Nanobody design against teleost S100 calcium binding protein V2

The target was S100 calcium binding protein V2 from Teleostei, with the sequence: MAQFSELEKAINTLVSQFHSASADNGPTLKTEEFKGLLSSELPNLVTGIGSEQGLSEILRKMGVADGEGISFKHFWNLIQSLATTQHSILGGQKGSKCSCILL

The starting nanobody, numbered sequentially along the chain rather than by an antibody scheme, was: QVQLQESGGGLVQAGGSLRLSCAASGSIFLHSNLGWYRQAPGKEREFVATIGSHGSTAYADSVKGRFTISRDNAKNTVYLQMNSLKPEDTAVYYCAVKNYYGFYDYGAYFYWGQGTQVTVSS

Structure prediction before any mutation:
């Protein structure tokens, strides 16, 4: 990797983590691949995905239709939500810790 | 520089088993889809099995139920357990990695090992 900044590397990590989770190298993730990605890489920010109800709720909030593969745009919607929550916490709006299954 | 080193090939009787190993470069192993491909003499290289970064797998129909791919991230190693081997499994087996770390060249880079010979006698 060339002389990239930490922020540029972070963006590349998001993209590469999504794509490398696919076993068939397709453009979308299967539900089980996505669950593996979340549980391995975001276990502290995304909780409750061990249940079918919790996982289904997260997928619905990301805009994933029933039976639809998870696209990078869907994944980005989740990342955007998590980053917005983190921004609020670090900006000092509240001292409380947030549950990461968000509306 | 990506380096892949296969081992575990050899001569085996039909019905036998072999386990192939592929040691991959450290950081390249993370964020990578890893796989096994094979090429018999006079034939095109064909897909055998792949494993995603978090353990999801895919197999060619011809090997389902007989072959198992796995990865050990602590050892930077991917394995192919081959059971119930048949003469038609005879080929050079290649480890491959699809690397997604190319920021400016977003397309994946495919890297290949040197190959290990598997010969299944009847």
């Amino acid at each position: 990797m060339a002389q990239f900044s930490e922020l540029e590397k972070a963006i590349n990590t998001l993209v590469s983590q999504f794509h490398s989770a696919s076993a068939d190298n397709g453009p979308t993730l299967k539900t089980e691949e996505f669950k593996g990605l979340l549980s391995s890489e975001l276990p502290n920010l995304v909780t409750g995905i061990g249940s079918e109800q919790g996982l289904s709720e997260i997928l619905r909030k990301m805009g994933v239709a029933d039976g639809e593969g998870i696209s990078f745009k869907h994944f980005w919607n989740l990342i955007q939500s998590l980053a917005t929550t983190q921004h609020s916490i670090l900006g000092g709006q509240k001292g409380s810790k947030c549950s990461c299954i968000l509306l | 520089q990506v380096q892949l080193q296969e081992s575990g090939g050899g001569l085996v009787q039909a019905g036998g088993s072999l386990r192939l190993s592929c040691a991959a470069s450290g950081s390249i192993f993370l964020h990578s889809n890893l796989g096994w491909y094979r090429q018999a003499p006079g034939k095109e290289r064909e897909f055998v099995a792949t494993i995603g970064s978090h353990g999801s797998t895919a197999y060619a129909d011809s090997v389902k139920g007989r072959f198992t791919i796995s990865r050990d991230n602590a050892k930077n190693t991917v394995y192919l357990q081959m059971n119930s081997l048949k003469p038609e499994d005879t080929a050079v087996y290649y480890c491959a990695v699809k690397n997604y770390y190319g920021f400016y060249d977003y397309g994946a880079y495919f890297y290949w090992g040197q190959g290990t010979q598997v010969t299944v006698s009847s």

No binding was measured; every structure and outcome described here is a computed prediction.

The first candidate changed the binder's phenylalanine 103 to threonine in CDR3. The starting design had no reliable pose on the target, so Phe103 had no known contacts. Adding the mutation was predicted to make binding about the same, and it was not kept. The pose remained uncertain with the small polar side chain in place of the ring.

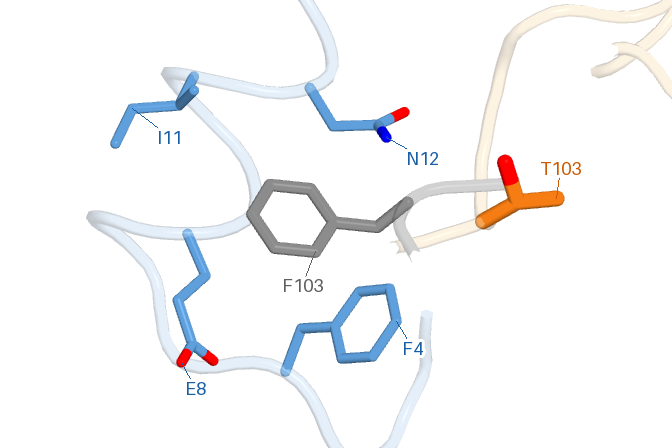
Phenylalanine 103 to threonine near target Phe4, Glu8, Ile11 and Asn12, with the old side chain gray, the new one orange and target residues blue. Only one of the repeated predictions is pictured each time, with dashes for its possible hydrogen bonds; some don't hold up in repeat predictions, and the text doesn't count them.

The next candidate changed tyrosine 106 to proline, also at a CDR3 position without established contacts. Carrying it, the binder was expected to attach with about equal firmness, and the working design stayed as it was. Proline restricts the backbone, but it did not settle the binder's placement.

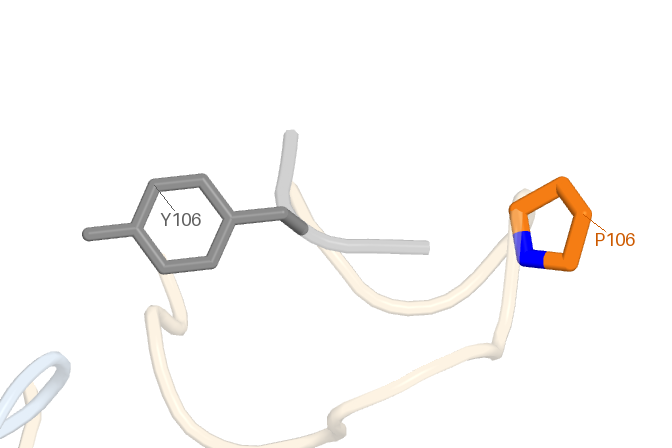
Tyrosine 106 to proline, with the old binder laid onto the new pose and no target residue close enough to be drawn.

In CDR2, serine 53, whose partners were likewise unknown, was changed to histidine. The predicted outcome was a loss of affinity, and the mutation was dropped. The larger ring may have been hard to accommodate, though there was no trustworthy pose to show this.

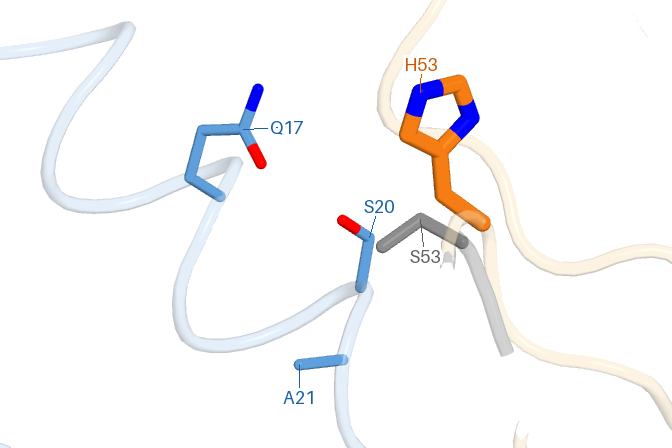
Serine 53 to histidine near target Gln17, Ser20 and Ala21.

Serine 56 to leucine altered another CDR2 residue with no assignable contacts. The computed call was worse binding, so serine stayed. The hydrophobic replacement left the binder's position unresolved, and no contact could explain the loss.

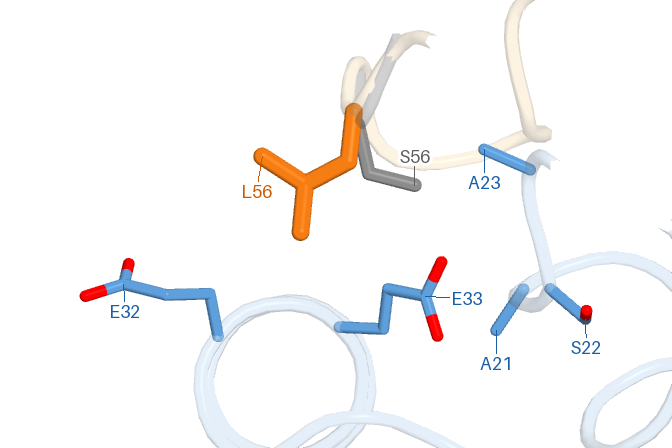
Serine 56 to leucine near target Ala21, Ser22, Ala23, Glu32 and Glu33.

Back in CDR3, tyrosine 104, with no known partner, was changed to methionine. For this variant, binding was expected to be on par with the working design's, and it was not adopted. Trading the ring for a flexible chain still gave no dependable pose.

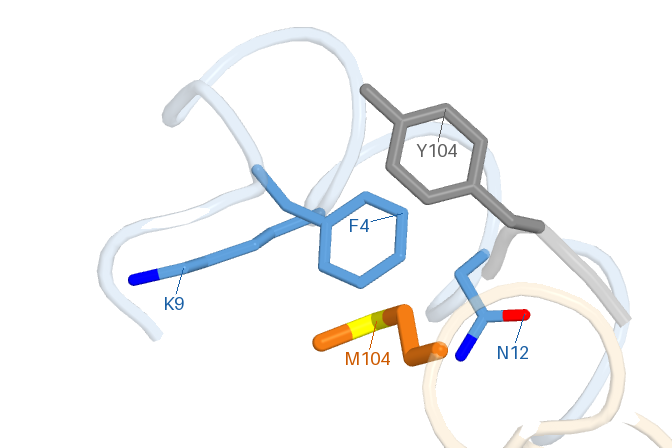
Tyrosine 104 to methionine near target Phe4, Lys9 and Asn12, with the old binder laid onto the new pose.

Serine 56 to aspartate returned to a CDR2 position whose contacts were still undefined. Under this mutation the interface was predicted to become weaker, and it was set aside. The pose was again uncertain. Since both a hydrophobic and an acidic replacement had done worse, the position may favor something small and neutral.

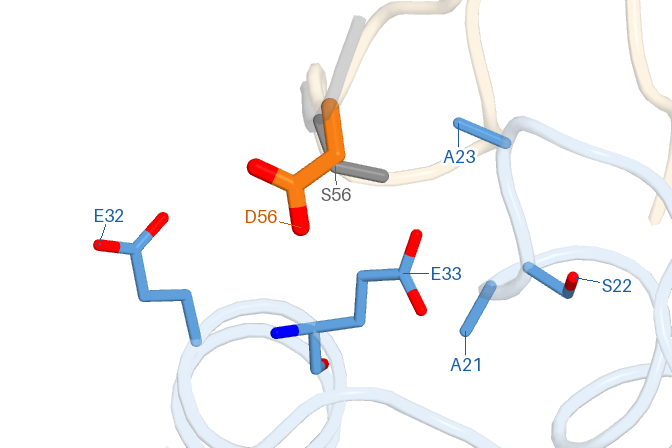
Serine 56 to aspartate near target Ala21, Ser22, Ala23, Glu32 and Glu33.

The next candidate changed histidine 54 to tyrosine in CDR2, where the histidine had no identifiable partner. Adding it was predicted to make binding far tighter, and this became the working design. The binder now took a well-defined pose, with Tyr54 resting against the target's helical residues Ala21, Gly36, Leu37, Ser40 and Glu41 and hydrogen bonding to Glu41. Small residues such as alanine and glycine leave room on a helical surface. The broad ring probably filled that room and covered Leu37, while its hydroxyl reached the carboxylate.

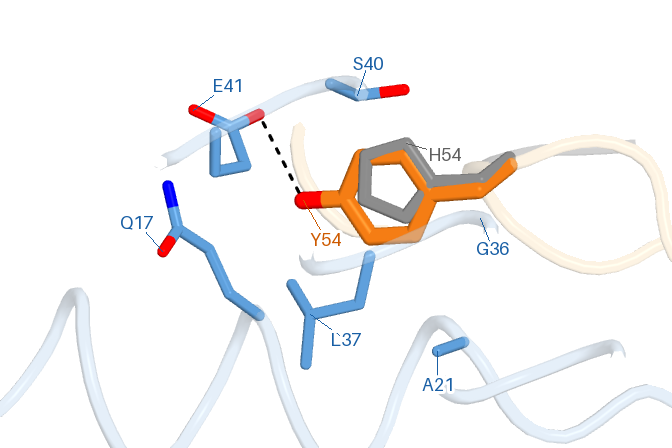
Histidine 54 to tyrosine near target Gln17, Ala21, Gly36, Leu37, Ser40 and Glu41.

Tyrosine 54 to asparagine then replaced the ring that lay over this patch and bonded to target Glu41. Carrying asparagine, the binder was expected to attach far less firmly, so tyrosine stayed. The defined pose disappeared. Asparagine can donate hydrogen bonds, but it was probably too short and polar to span the same surface.

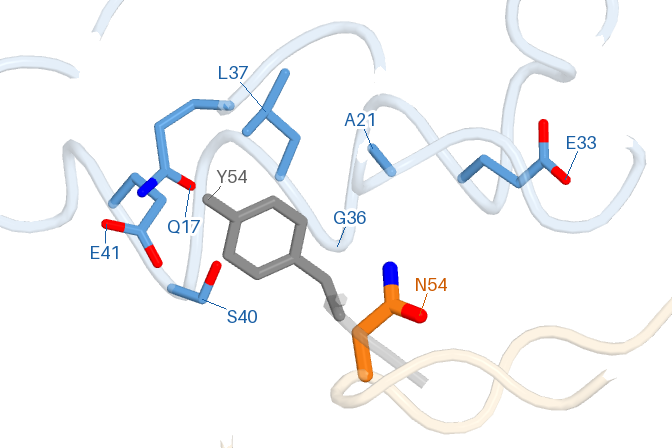
Tyrosine 54 to asparagine near target Ala21, Gly36, Leu37, Ser40 and Glu41.

Tyrosine 54 to isoleucine put a branched hydrocarbon in place of the same contacts. The predicted outcome was a large loss of affinity, and it was rejected. Once more the binder could not be placed reliably. Hydrophobicity alone seemed insufficient without tyrosine's flat face, reach and hydroxyl.

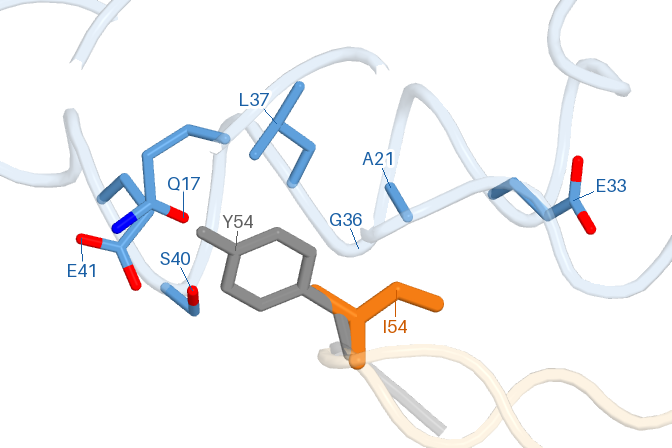
Tyrosine 54 to isoleucine near target Ala21, Gly36, Leu37, Ser40 and Glu41.

Glycine 102 to valine changed a CDR3 residue that had no consistent contact with the target. The computed call was better binding, and Val102 joined Tyr54 in the working design. Valine itself only grazed target Asn12, but the binder's Tyr101 gained contact with target Ser16, and its Phe103 with target Met1. The benefit was probably indirect: valine allows fewer backbone shapes than glycine and may have held the neighboring rings in place.

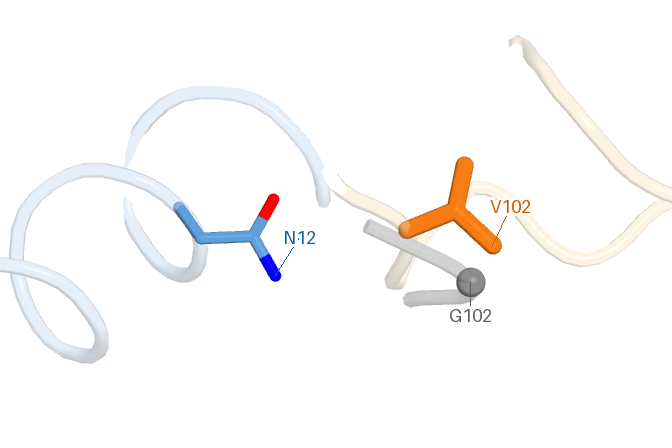
Glycine 102 to valine near target Asn12.

Next came tyrosine 101 to lysine in CDR3, where the ring lay against target Met1, Asn12 and Ser16. For this variant, binding was expected to be weaker than the working design's, and it was not kept. Lysine merely brushed Asn12. The binder's Val102 gained a backbone hydrogen bond to Asn12 and contact with target Val15, but its His31 lost contact with target Thr13. A slender charged chain apparently could not replace the ring's coverage.

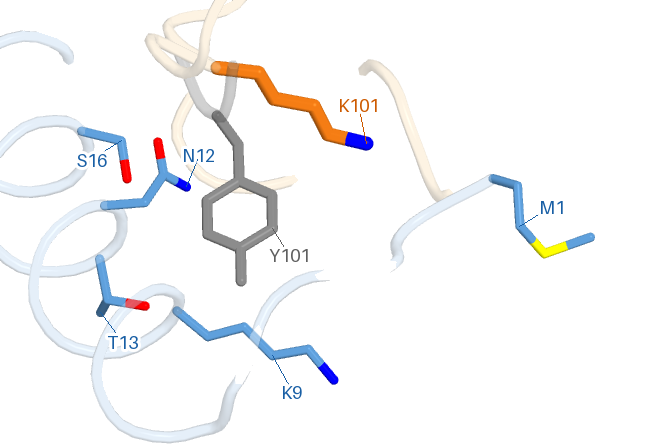
Tyrosine 101 to lysine near target Met1, Lys9, Asn12, Thr13 and Ser16.

Tyrosine 101 to threonine replaced the same ring, with its contacts to Met1, Asn12 and Ser16. Under this mutation the interface was predicted to become weaker, so Tyr101 remained. Threonine also made only slight contact with Asn12. The binder's Val102 settled against Asn12 and formed a backbone hydrogen bond to it, and Tyr54 reached target Gln17, while Phe103 lost Met1. A long and a short replacement had now fared similarly, suggesting that the broad ring was what mattered.

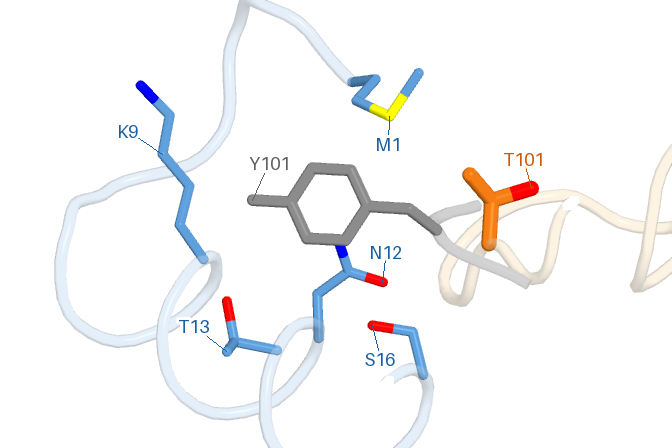
Tyrosine 101 to threonine near target Met1, Lys9, Asn12, Thr13 and Ser16.

The following candidate changed tyrosine 100 to asparagine. This CDR3 residue sat against target Ser16, His19 and Ser20 and hydrogen bonded to Asn25 in a target loop. Adding the mutation was predicted to make binding far weaker, and it was discarded. Asparagine kept Ser16 and His19 but reached neither Ser20 nor Asn25. In CDR1, the binder's His31 lost target Thr13 and Gln17, and its Asn33 traded a hydrogen bond to the Ala23 backbone for one to the Ser20 backbone. Tyrosine's length probably bridged helix and loop, helping to keep CDR1 aligned as well.

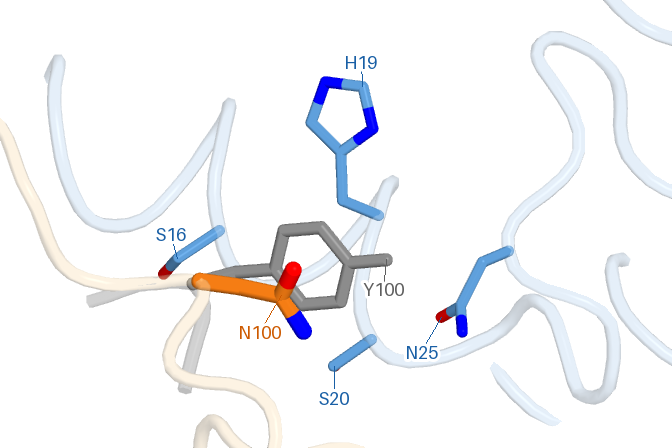
Tyrosine 100 to asparagine near target Ser16, His19, Ser20 and Asn25.

Alanine 58 to leucine enlarged a CDR2 residue that only skimmed target Ala23. Carrying it, the binder was expected to attach more firmly, and Leu58 entered the working design. Leucine lay against Asp24 in the target loop, although the binder's Phe103 lost its contact with Met1. The longer side chain probably added buried surface by reaching the nonpolar part of the aspartate.

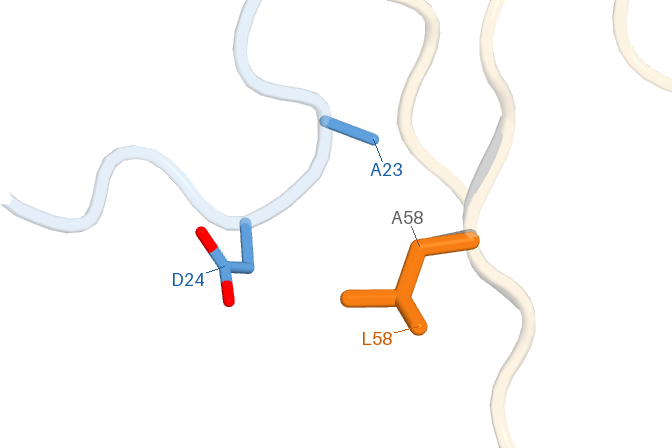
Alanine 58 to leucine near target Ala23 and Asp24.

In CDR1, histidine 31 was changed to glutamine. The histidine touched Thr13, Ser16 and Gln17 along a target helix and hydrogen bonded to Ser16. The predicted outcome was a large loss of affinity, so His31 stayed. Glutamine retained only contact with Ser16, without the hydrogen bond. The binder's Tyr101 also lost Ser16, while Val102 gained a backbone hydrogen bond to target Asn12. The rigid imidazole likely combined surface contact and bonding geometry in a way the flexible amide could not.

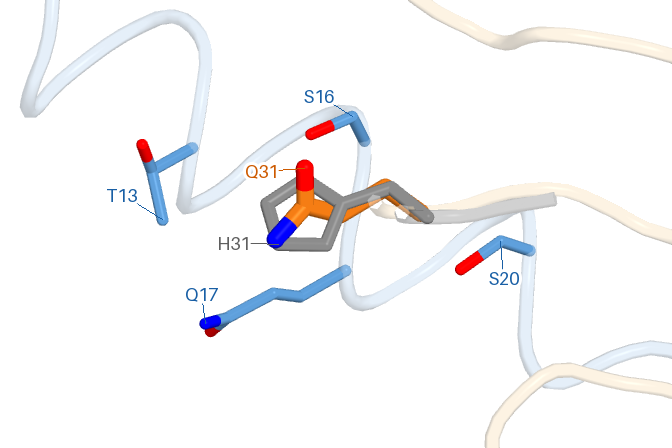
Histidine 31 to glutamine near target Thr13, Ser16, Gln17 and Ser20.

Tyrosine 54 to leucine revisited the ring that covered target Ala21, Gly36, Leu37, Ser40 and Glu41. The computed call was far worse binding, and tyrosine was retained. A pose survived, but leucine touched only Leu37 and Ser40, and the Glu41 hydrogen bond was gone. New hydrogen bonds from the binder's Ser53 to the target's Ser20 and Ala21 backbone, and from its Ser56 to target Glu33, did not compensate. Like histidine, asparagine and isoleucine, leucine probably lacked the reach to fill the patch and bond at its edge.

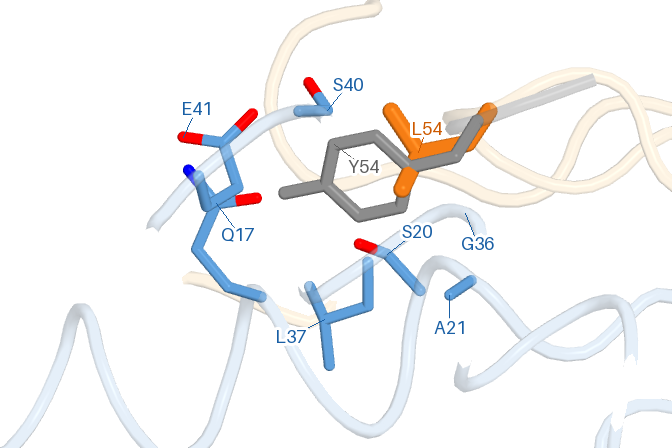
Tyrosine 54 to leucine near target Ala21, Gly36, Leu37, Ser40 and Glu41.

Threonine 50 to phenylalanine replaced a CDR2 residue that hydrogen bonded to the backbone of target Ala23. For this variant, binding was expected to be far weaker than the working design's, and it was not adopted. The ring met target Asn25 but could not make that bond, and the binder's Asn33 lost both its own bond to the Ala23 backbone and its close fit against Asn25. The binder's Ser53 and Ser56 gained hydrogen bonds to the target's Ser20 backbone and Glu33, respectively. The bulky ring probably disrupted a snug polar network around the loop.

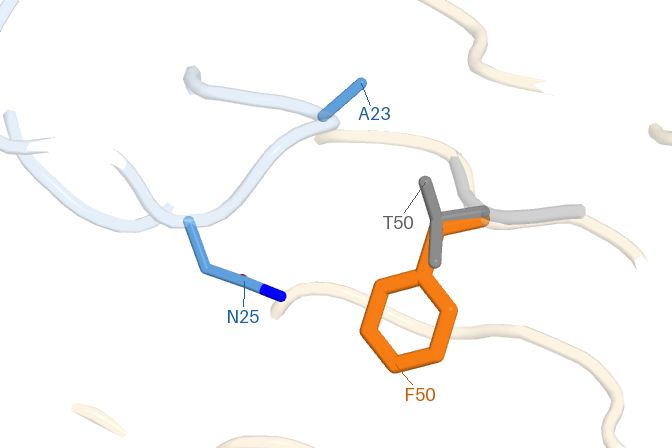
Threonine 50 to phenylalanine near target Ala23 and Asn25.

The best design overall carried histidine 54 to tyrosine, glycine 102 to valine and alanine 58 to leucine. It had a confidently modelled interface and was predicted to bind far better than the start. Its sequence was: QVQLQESGGGLVQAGGSLRLSCAASGSIFLHSNLGWYRQAPGKEREFVATIGSYGSTLYADSVKGRFTISRDNAKNTVYLQMNSLKPEDTAVYYCAVKNYYVFYDYGAYFYWGQGTQVTVSS

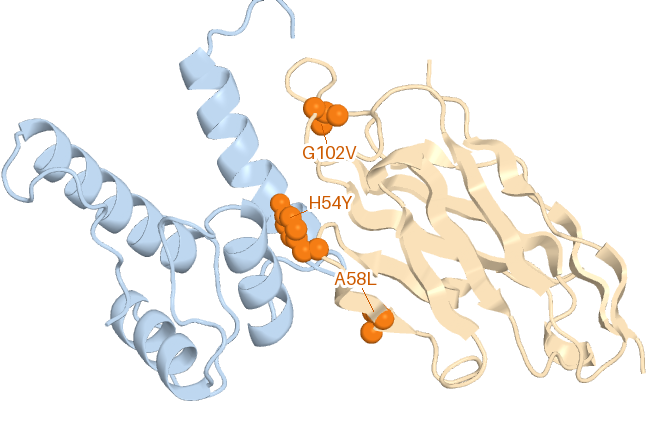
The whole final complex, with the target pale blue, the binder pale orange and the side chains that differ from the start as orange spheres.

Against this target, the predictions favored rings on the helical surfaces. Foremost was tyrosine at binder position 54, covering target Ala21, Gly36, Leu37 and Ser40 and bonding to Glu41. Tyr100 bridged the target helix at Ser16, His19 and Ser20 to Asn25, His31 fitted against Thr13, Ser16 and Gln17, and Tyr101 covered Met1, Asn12 and Ser16. Valine was preferred to glycine at 102, probably for shaping CDR3. Phe103 touched target Phe4, Glu8 and Asn12, but like positions 104 and 106 it was varied only before a pose emerged, so its importance remained open.

At the target loop from Ser22 to Asn25, the predictions favored small hydrogen-bonding side chains, with leucine at binder position 58 reaching Asp24. The binder's Thr50 bonded to the Ala23 backbone, and its untested Asn33 bonded to Asn25 and the backbone of Ser22 and Ala23. Nearby, serine was preferred at 53 and 56, which ended up against target Ser20 and Glu33. The changes to avoid, on these predictions, were nonaromatic replacements at 31, 54, 100 and 101, a bulky ring at 50, and larger or acidic residues in place of those serines. Hydrogen bonds gained elsewhere never made up for losing one of these key side chains.